# Recognition of a Roadblock/LAMTOR2 domain by a nanobody

A glycine, with only backbone to offer a partner, sits in a strand at this binding site, and aromatic and acidic side chains lie nearby. The target is a Roadblock/LAMTOR2 domain-containing protein from Nitrososphaerota, and the binder is a 125-residue nanobody. Nothing here is assayed: all structures and effects on binding are a model's predictions.

Target sequence: MDFDKLFSDVLNLDPSIRYAAIQNNAGKIITGGFRENVVPILNDEDIQMMHYYASQRWQTRKNIEHKIGPAKYALAEYDKIKRISFPIDEKHLLMVTTEINSDHTNIIARVLELINNSKS

Starting binder: QVQLVESGGGSVQAGGSLRLSCAASGSTSSIRIMGWFRQAPGKEREGVAALMKSIGRTYYANSVKGRFTVSLDNAKNTVYLQMNSLKPEDTALYYCAASEISYVGRGLNIDVDYWGQGTQVTVSA

Numbering runs sequentially along each chain, without an antibody scheme. In the binder's CDR3, S102 pairs backbone to backbone with that glycine, target G32, and with target I30. Binder Y103 lies against target Y19, I29, G32 and G33, while binder R106 and N109 hydrogen-bond to target D44. From CDR1, R32 forms a salt bridge with target D4. In CDR2, I55 rests on the target's helical F7 and S8, and R57 reaches target F34 and E36.

Each trial modifies the best design so far, called the parent.

## Trial 1: R32->H/R57->D/S102->F

The predicted binding call for R32->H/R57->D/S102->F is a large loss. The variant cannot be placed reliably, so explanations rest on the parent's contacts. Histidine probably gives up the salt bridge to target D4, aspartate brings negative charge near target E36, and phenylalanine may crowd the strand pairing.

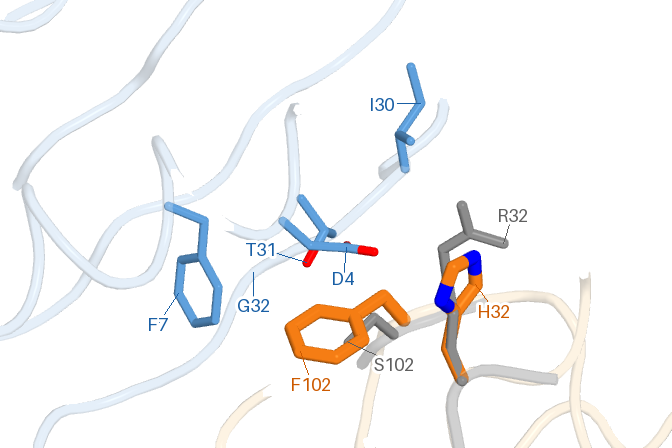
Binder S102->F and R32->H, laid onto the parent's pose near target D4, T31 and G32, with old side chains gray, new ones orange and target residues blue. The close-ups each come from a single predicted structure, whose polar contacts are dashed; only those that persist from model to model count as bonds in the text.

## Trial 2: R32->S/I55->A

For the binder carrying R32->S/I55->A, predicted association is disfavored relative to the parent. No dependable pose emerges. Both replacements shorten side chains facing the target's helix, plausibly sacrificing the charge pair with D4 and the cover over F7 and S8.

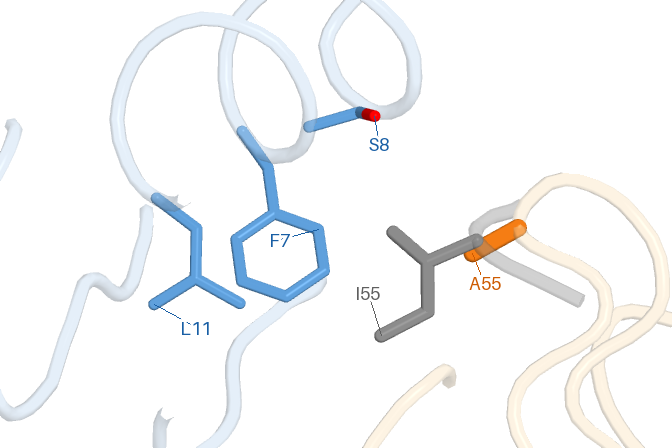
Binder I55->A, overlaid on the parent's pose beside target F7, S8 and L11.

## Trial 3: R106->A/N109->M

As a variant of the parent, R106->A/N109->M is predicted to be a stronger binder. A106 loses arginine's hydrogen bond to the backbone of target P40, but still touches that loop residue and keeps its own backbone bond to target D44. M109 gives up asparagine's bond to D44 and finds no steady partner.

The pose also shifts. Binder S54 gains a hydrogen bond to target D4, I55 meets the same aspartate, and the S102 backbone bonds to target T31. The R32 salt bridge disappears, as do the bonds from R57 to target F34 and from S102 to target I30. The benefit may come from this reseating, though neither replacement is isolated. This design becomes the parent.

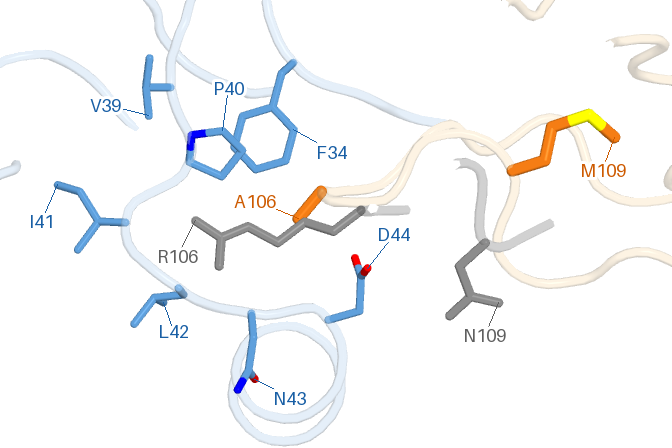
Binder R106->A/N109->M near target P40, N43 and D44.

## Trial 4: Y59->R/V104->K

If Y59->R/V104->K is introduced, binding is expected to weaken sharply. In the parent, Y59 of CDR2 grazes target F7 and F34, and V104 pairs with the backbone of target G32. The variant's placement is uncertain, but long cationic side chains may suit these uncharged surroundings poorly.

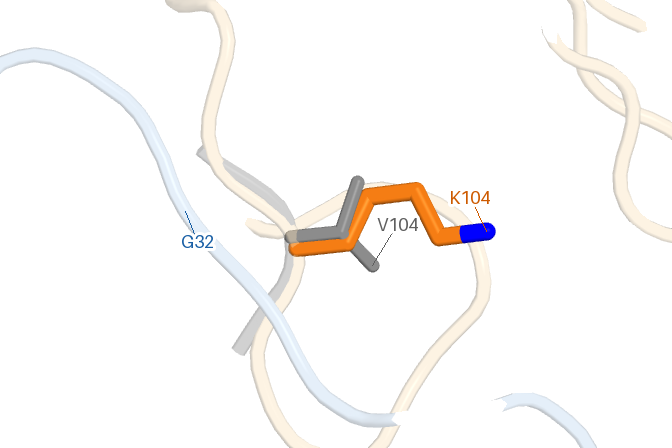
Binder V104->K beside target G32.

## Trial 5: M52->V/S102->Q/Y103->T

Introducing M52->V/S102->Q/Y103->T greatly lowers predicted affinity, and leaves the pose unresolved. The parent's M52, in CDR2, lies against target F7, S102 bonds to target D4, T31 and G32, and Y103 bonds to target Y19 while covering I29. Valine and threonine may fall short of those partners, while glutamine may be too long for the serine's place.

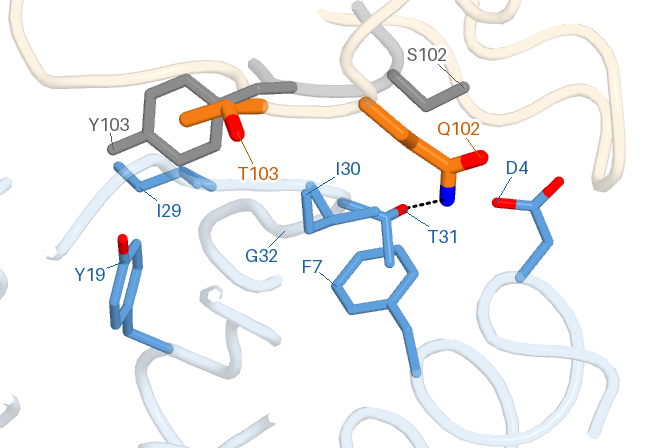
Binder S102->Q and Y103->T among target D4, Y19, I29 and T31.

## Trial 6: R57->Y/A106->Q

The computed binding call for R57->Y/A106->Q is a large loss. Y57 retains arginine's hydrogen bond to target N12 and adds one to target S8. Q106 reproduces alanine's contacts with target P40 and D44. Binder Y103 does lose its bond to target Y19, but the contacts scarcely explain so steep a decline.

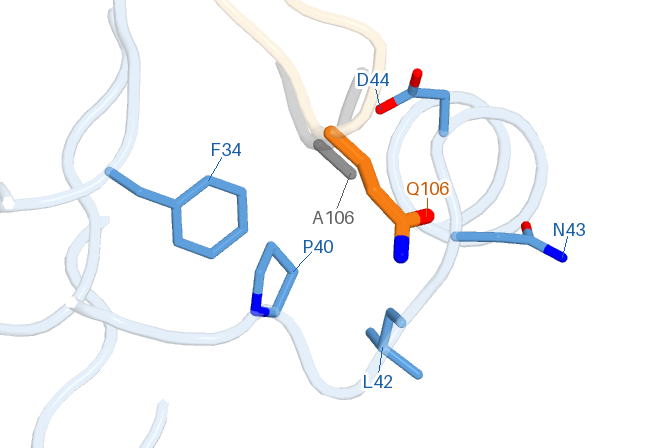
Binder A106->Q near target P40, N43 and D44.

## Trial 7: Y59->F/V104->L/I110->F

With Y59->F/V104->L/I110->F, modelled association is disfavored relative to the parent. F59 meets target E36, and L104 extends its backbone pairing from target G32 to F34. However, F110 in CDR3 abandons isoleucine's contact with target D44, A106 loses its bond there, I55 leaves target F7, and Y103 no longer bonds to target Y19. These losses apparently outweigh the gains, which include further contacts around CDR2.

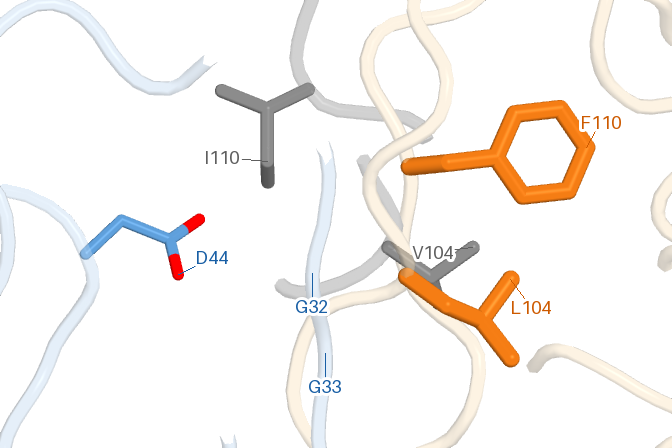
Binder V104->L and I110->F with target G32, G33 and D44.

## Trial 8: S102->T/Y103->G/V104->I

The variant S102->T/Y103->G/V104->I is predicted to be a much weaker binder than the parent. All of the replaced residues meet target G32, and the new loop finds no reliable seat. Glycine removes the ring that covers target Y19 and I29, and may also loosen the paired backbone.

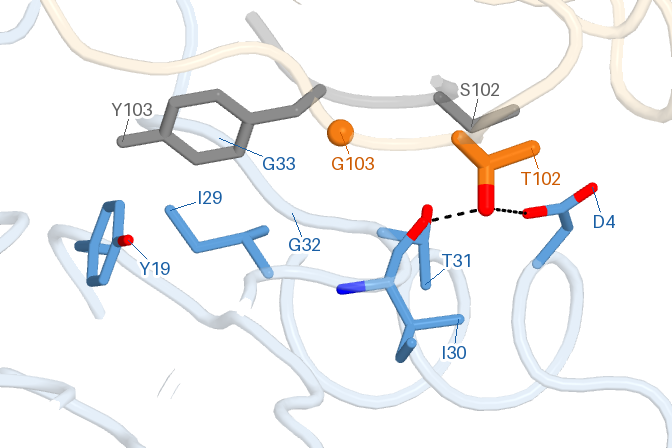
Binder S102->T and Y103->G beside target Y19, I29, T31 and G32.

## Trial 9: M52->D/G105->I

If M52->D/G105->I is introduced, modelled binding weakens greatly, with no trustworthy pose. Aspartate puts a charge where methionine meets the ring of target F7, a likely penalty. Isoleucine adds branched bulk in CDR3, where G105 only brushes target F34 and D44.

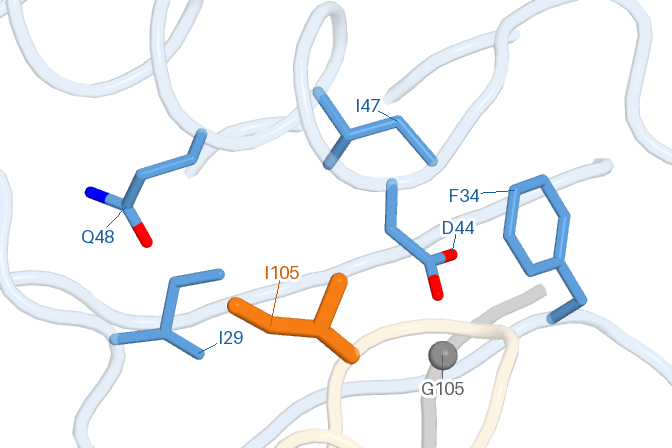
Binder G105->I near target F34, D44 and I47.

## Trial 10: M52->L/Y103->S

Introducing M52->L/Y103->S sharply lowers computed affinity. The binding geometry is undetermined. Leucine preserves nonpolar character near target F7, so the likelier cause is serine's inability to span target Y19 and I29 as tyrosine does, although the effects are not separated.

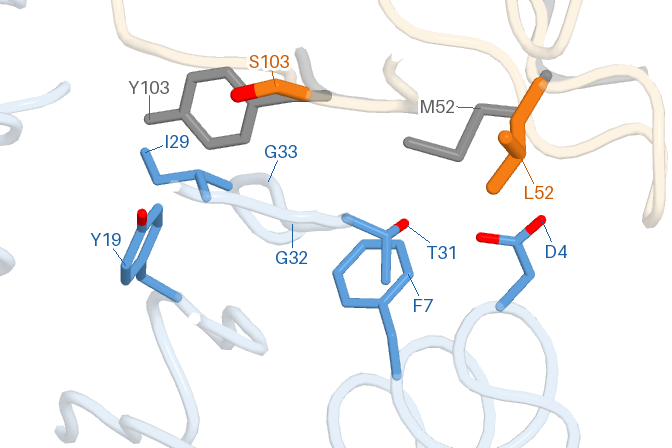
Binder Y103->S and M52->L with target F7, Y19 and I29.

## Trial 11: Y103->V/V104->Q

The predicted binding call for Y103->V/V104->Q is a loss. V103 touches target I29, T31 and G32 but no longer reaches Y19. Q104 keeps the pairing with target G32, lies along G33 and F34, and bonds to the F34 backbone, while binder I110 picks up target Q48. These additions seem insufficient to repay the loss of the tyrosine.

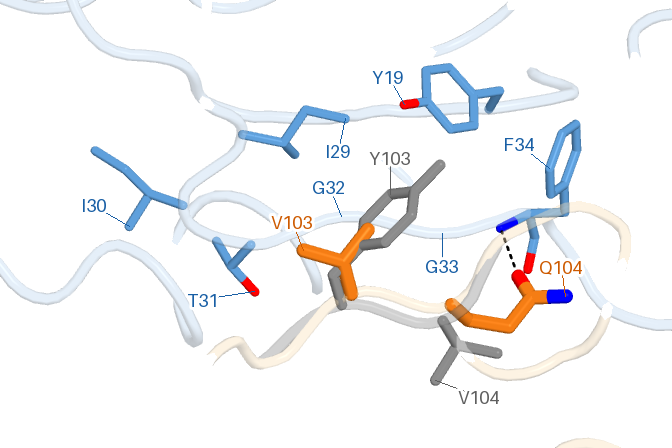
Binder Y103->V/V104->Q against target Y19, I29, G32 and F34.

## Trial 12: Y103->Q/V104->N/G105->M

For the binder carrying Y103->Q/V104->N/G105->M, computed association is strongly disfavored relative to the parent. No convincing pose is found. Amides are costly to strip of water, and may be poor substitutes for the ring and the valine that lie along the target's strand at G32.

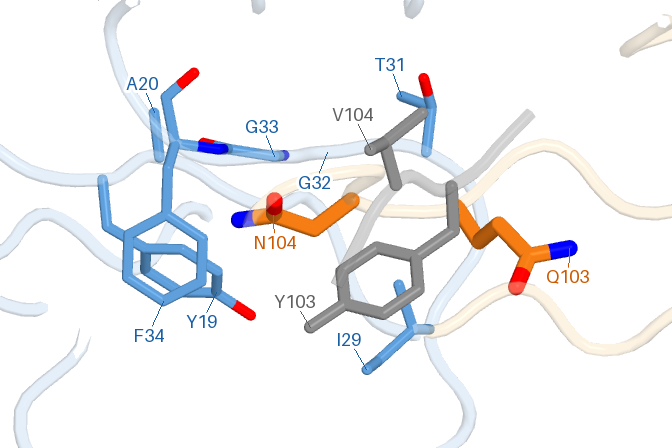
Binder Y103->Q and V104->N, laid onto the parent's pose by target Y19, I29 and G32.

## Trial 13: I55->W/V104->Y

As a variant of the parent, I55->W/V104->Y is modelled as a far weaker binder. The parent's I55 fits against target D4 and F7, and V104 pairs with target G32. Large rings could obstruct either approach, but without a settled pose this remains conjecture.

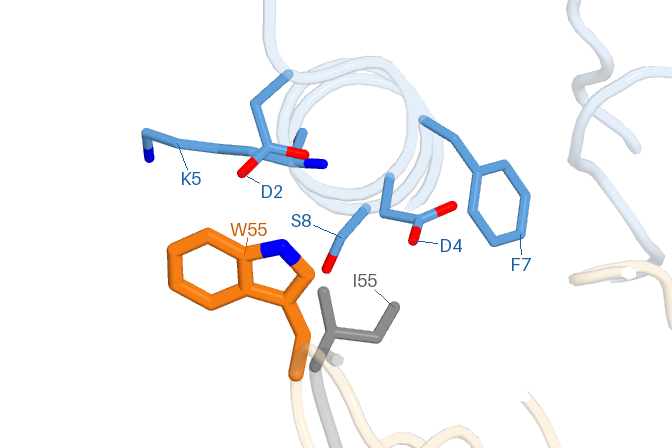
Binder I55->W beside target D4, F7 and S8.

## Trial 14: Y103->T/V104->W/A106->V

If Y103->T/V104->W/A106->V is introduced, binding is predicted to weaken greatly. The complex is poorly defined. Threonine presumably forfeits the contact with target Y19, while the larger residues may disturb the binder's backbone bonds to target G32 and D44.

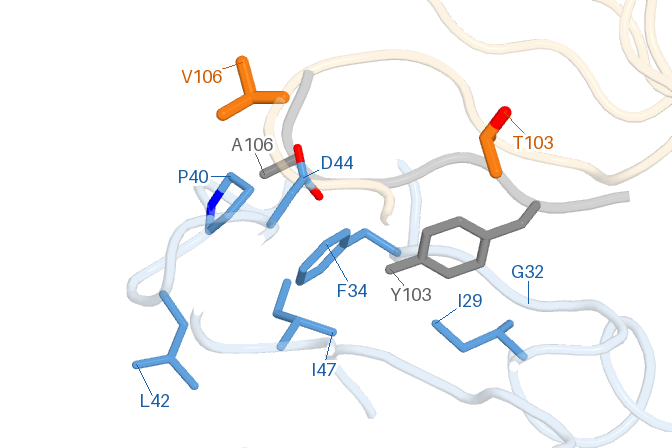
Binder Y103->T and A106->V, overlaid on the parent's pose near target I29, G32, P40 and D44.

## Trial 15: Y103->L/G105->M/I110->H

Introducing Y103->L/G105->M/I110->H lowers predicted affinity. Of tyrosine's partners, L103 keeps only target G32. M105 reaches target F34 and P40, H110 adds a hydrogen bond to target D44, and binder R32 regains its salt bridge. Meanwhile A106 leaves target P40 and D44, and I55 leaves target F7. A side chain can evidently fit at position 105, though perhaps at its neighbor's expense.

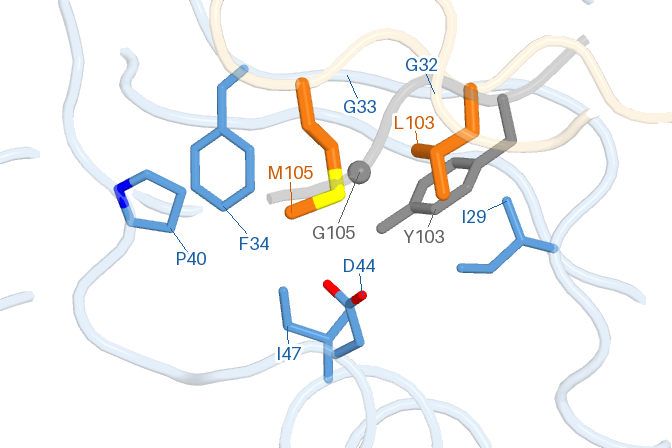
Binder Y103->L and G105->M among target G32, F34 and P40.

## Trial 16: R32->K/I33->V/R57->I

The predicted binding call for R32->K/I33->V/R57->I is a gain. Binder K32 forms a salt bridge with target D4, where the parent's arginine has no lasting contact. Binder position 33 has no steady partner before or after. I57 trades a hydrogen bond to target N12 for contact with target E36, and Y59 settles against target F34, although S54 and I55 release D4. The restored charge pair and closer fit near F34 plausibly contribute, but no single replacement can take the credit. All three pass into the new parent.

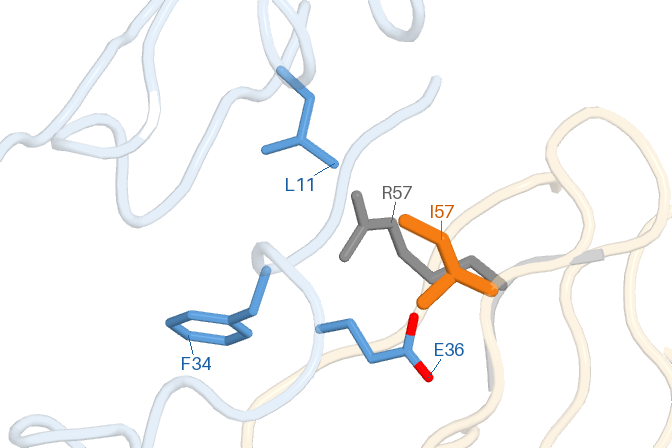
Binder R57->I near target L11, F34 and E36, with the old binder laid onto the new pose.

## Trial 17: S102->N/G105->L/G107->T

With S102->N/G105->L/G107->T, predicted association is disfavored relative to the parent. N102 keeps serine's backbone bonds and adds contacts with target D4 and T31. L105 and T107 both press against target D44, and threonine adds a hydrogen bond to the one its backbone already makes. Binder I110 loses D44 and A106 loses target N43, suggesting that filling the glycine positions displaces existing contacts.

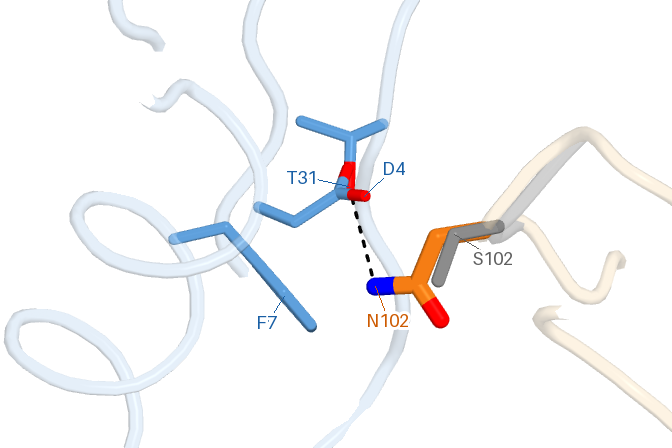
Binder S102->N with target D4, F7 and T31.

## Trial 18: K32->P/S102->A/G105->D

The variant K32->P/S102->A/G105->D is predicted to be a much weaker binder than the parent, and has no assured pose. Proline cannot keep lysine's salt bridge to target D4, alanine removes a hydroxyl beside target T31, and the new aspartate may repel target D44.

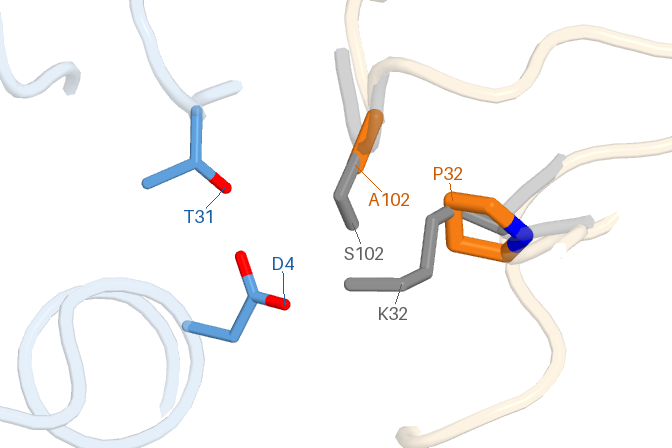
Binder S102->A and K32->P, laid onto the parent's pose by target D4 and T31.

## The resulting design

The best design combines R106->A/N109->M with R32->K/I33->V/R57->I. It is predicted to bind far better than the starting nanobody, and its interface is modelled with moderate confidence.

Final binder: QVQLVESGGGSVQAGGSLRLSCAASGSTSSIKVMGWFRQAPGKEREGVAALMKSIGITYYANSVKGRFTVSLDNAKNTVYLQMNSLKPEDTALYYCAASEISYVGAGLMIDVDYWGQGTQVTVSA

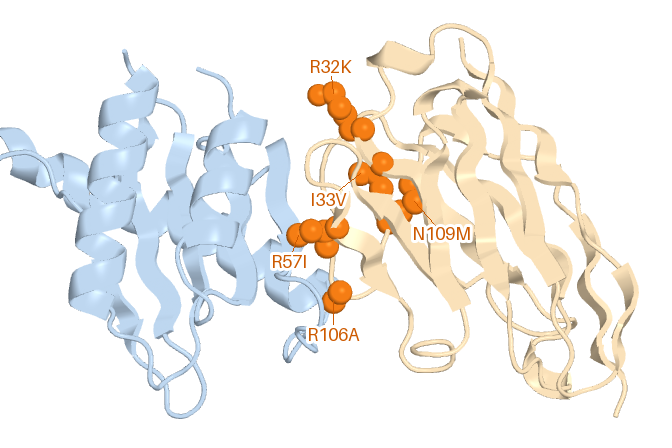
The whole final complex, with the target pale blue, the binder pale orange and side chains that differ from the start as orange spheres.

## What this target wants

The predictions favor a CDR3 that pairs with the backbone of target G32 through compact S102 and V104, with Y103 between them bonding to target Y19 and covering I29. Every variant lacking that tyrosine fares worse, those with nonpolar valine or leucine less severely. Farther along, they favor small residues at binder positions 105 to 107, where A106 meets target P40 and the backbone bonds to target D44, with I110 alongside.

Outside CDR3, the favored arrangement is a positive charge at binder position 32 facing target D4, nonpolar M52 and I55 against target F7, I57 beside target E36, and Y59 on target F34.

The predictions argue against acidic replacements near the target's carboxylates or F7, against large rings or charges at binder positions 102 and 104, and against either alanine or tryptophan at 55. Since replacements always come in groups, these preferences are inferences. They suggest judging each new contact together with the contacts it displaces.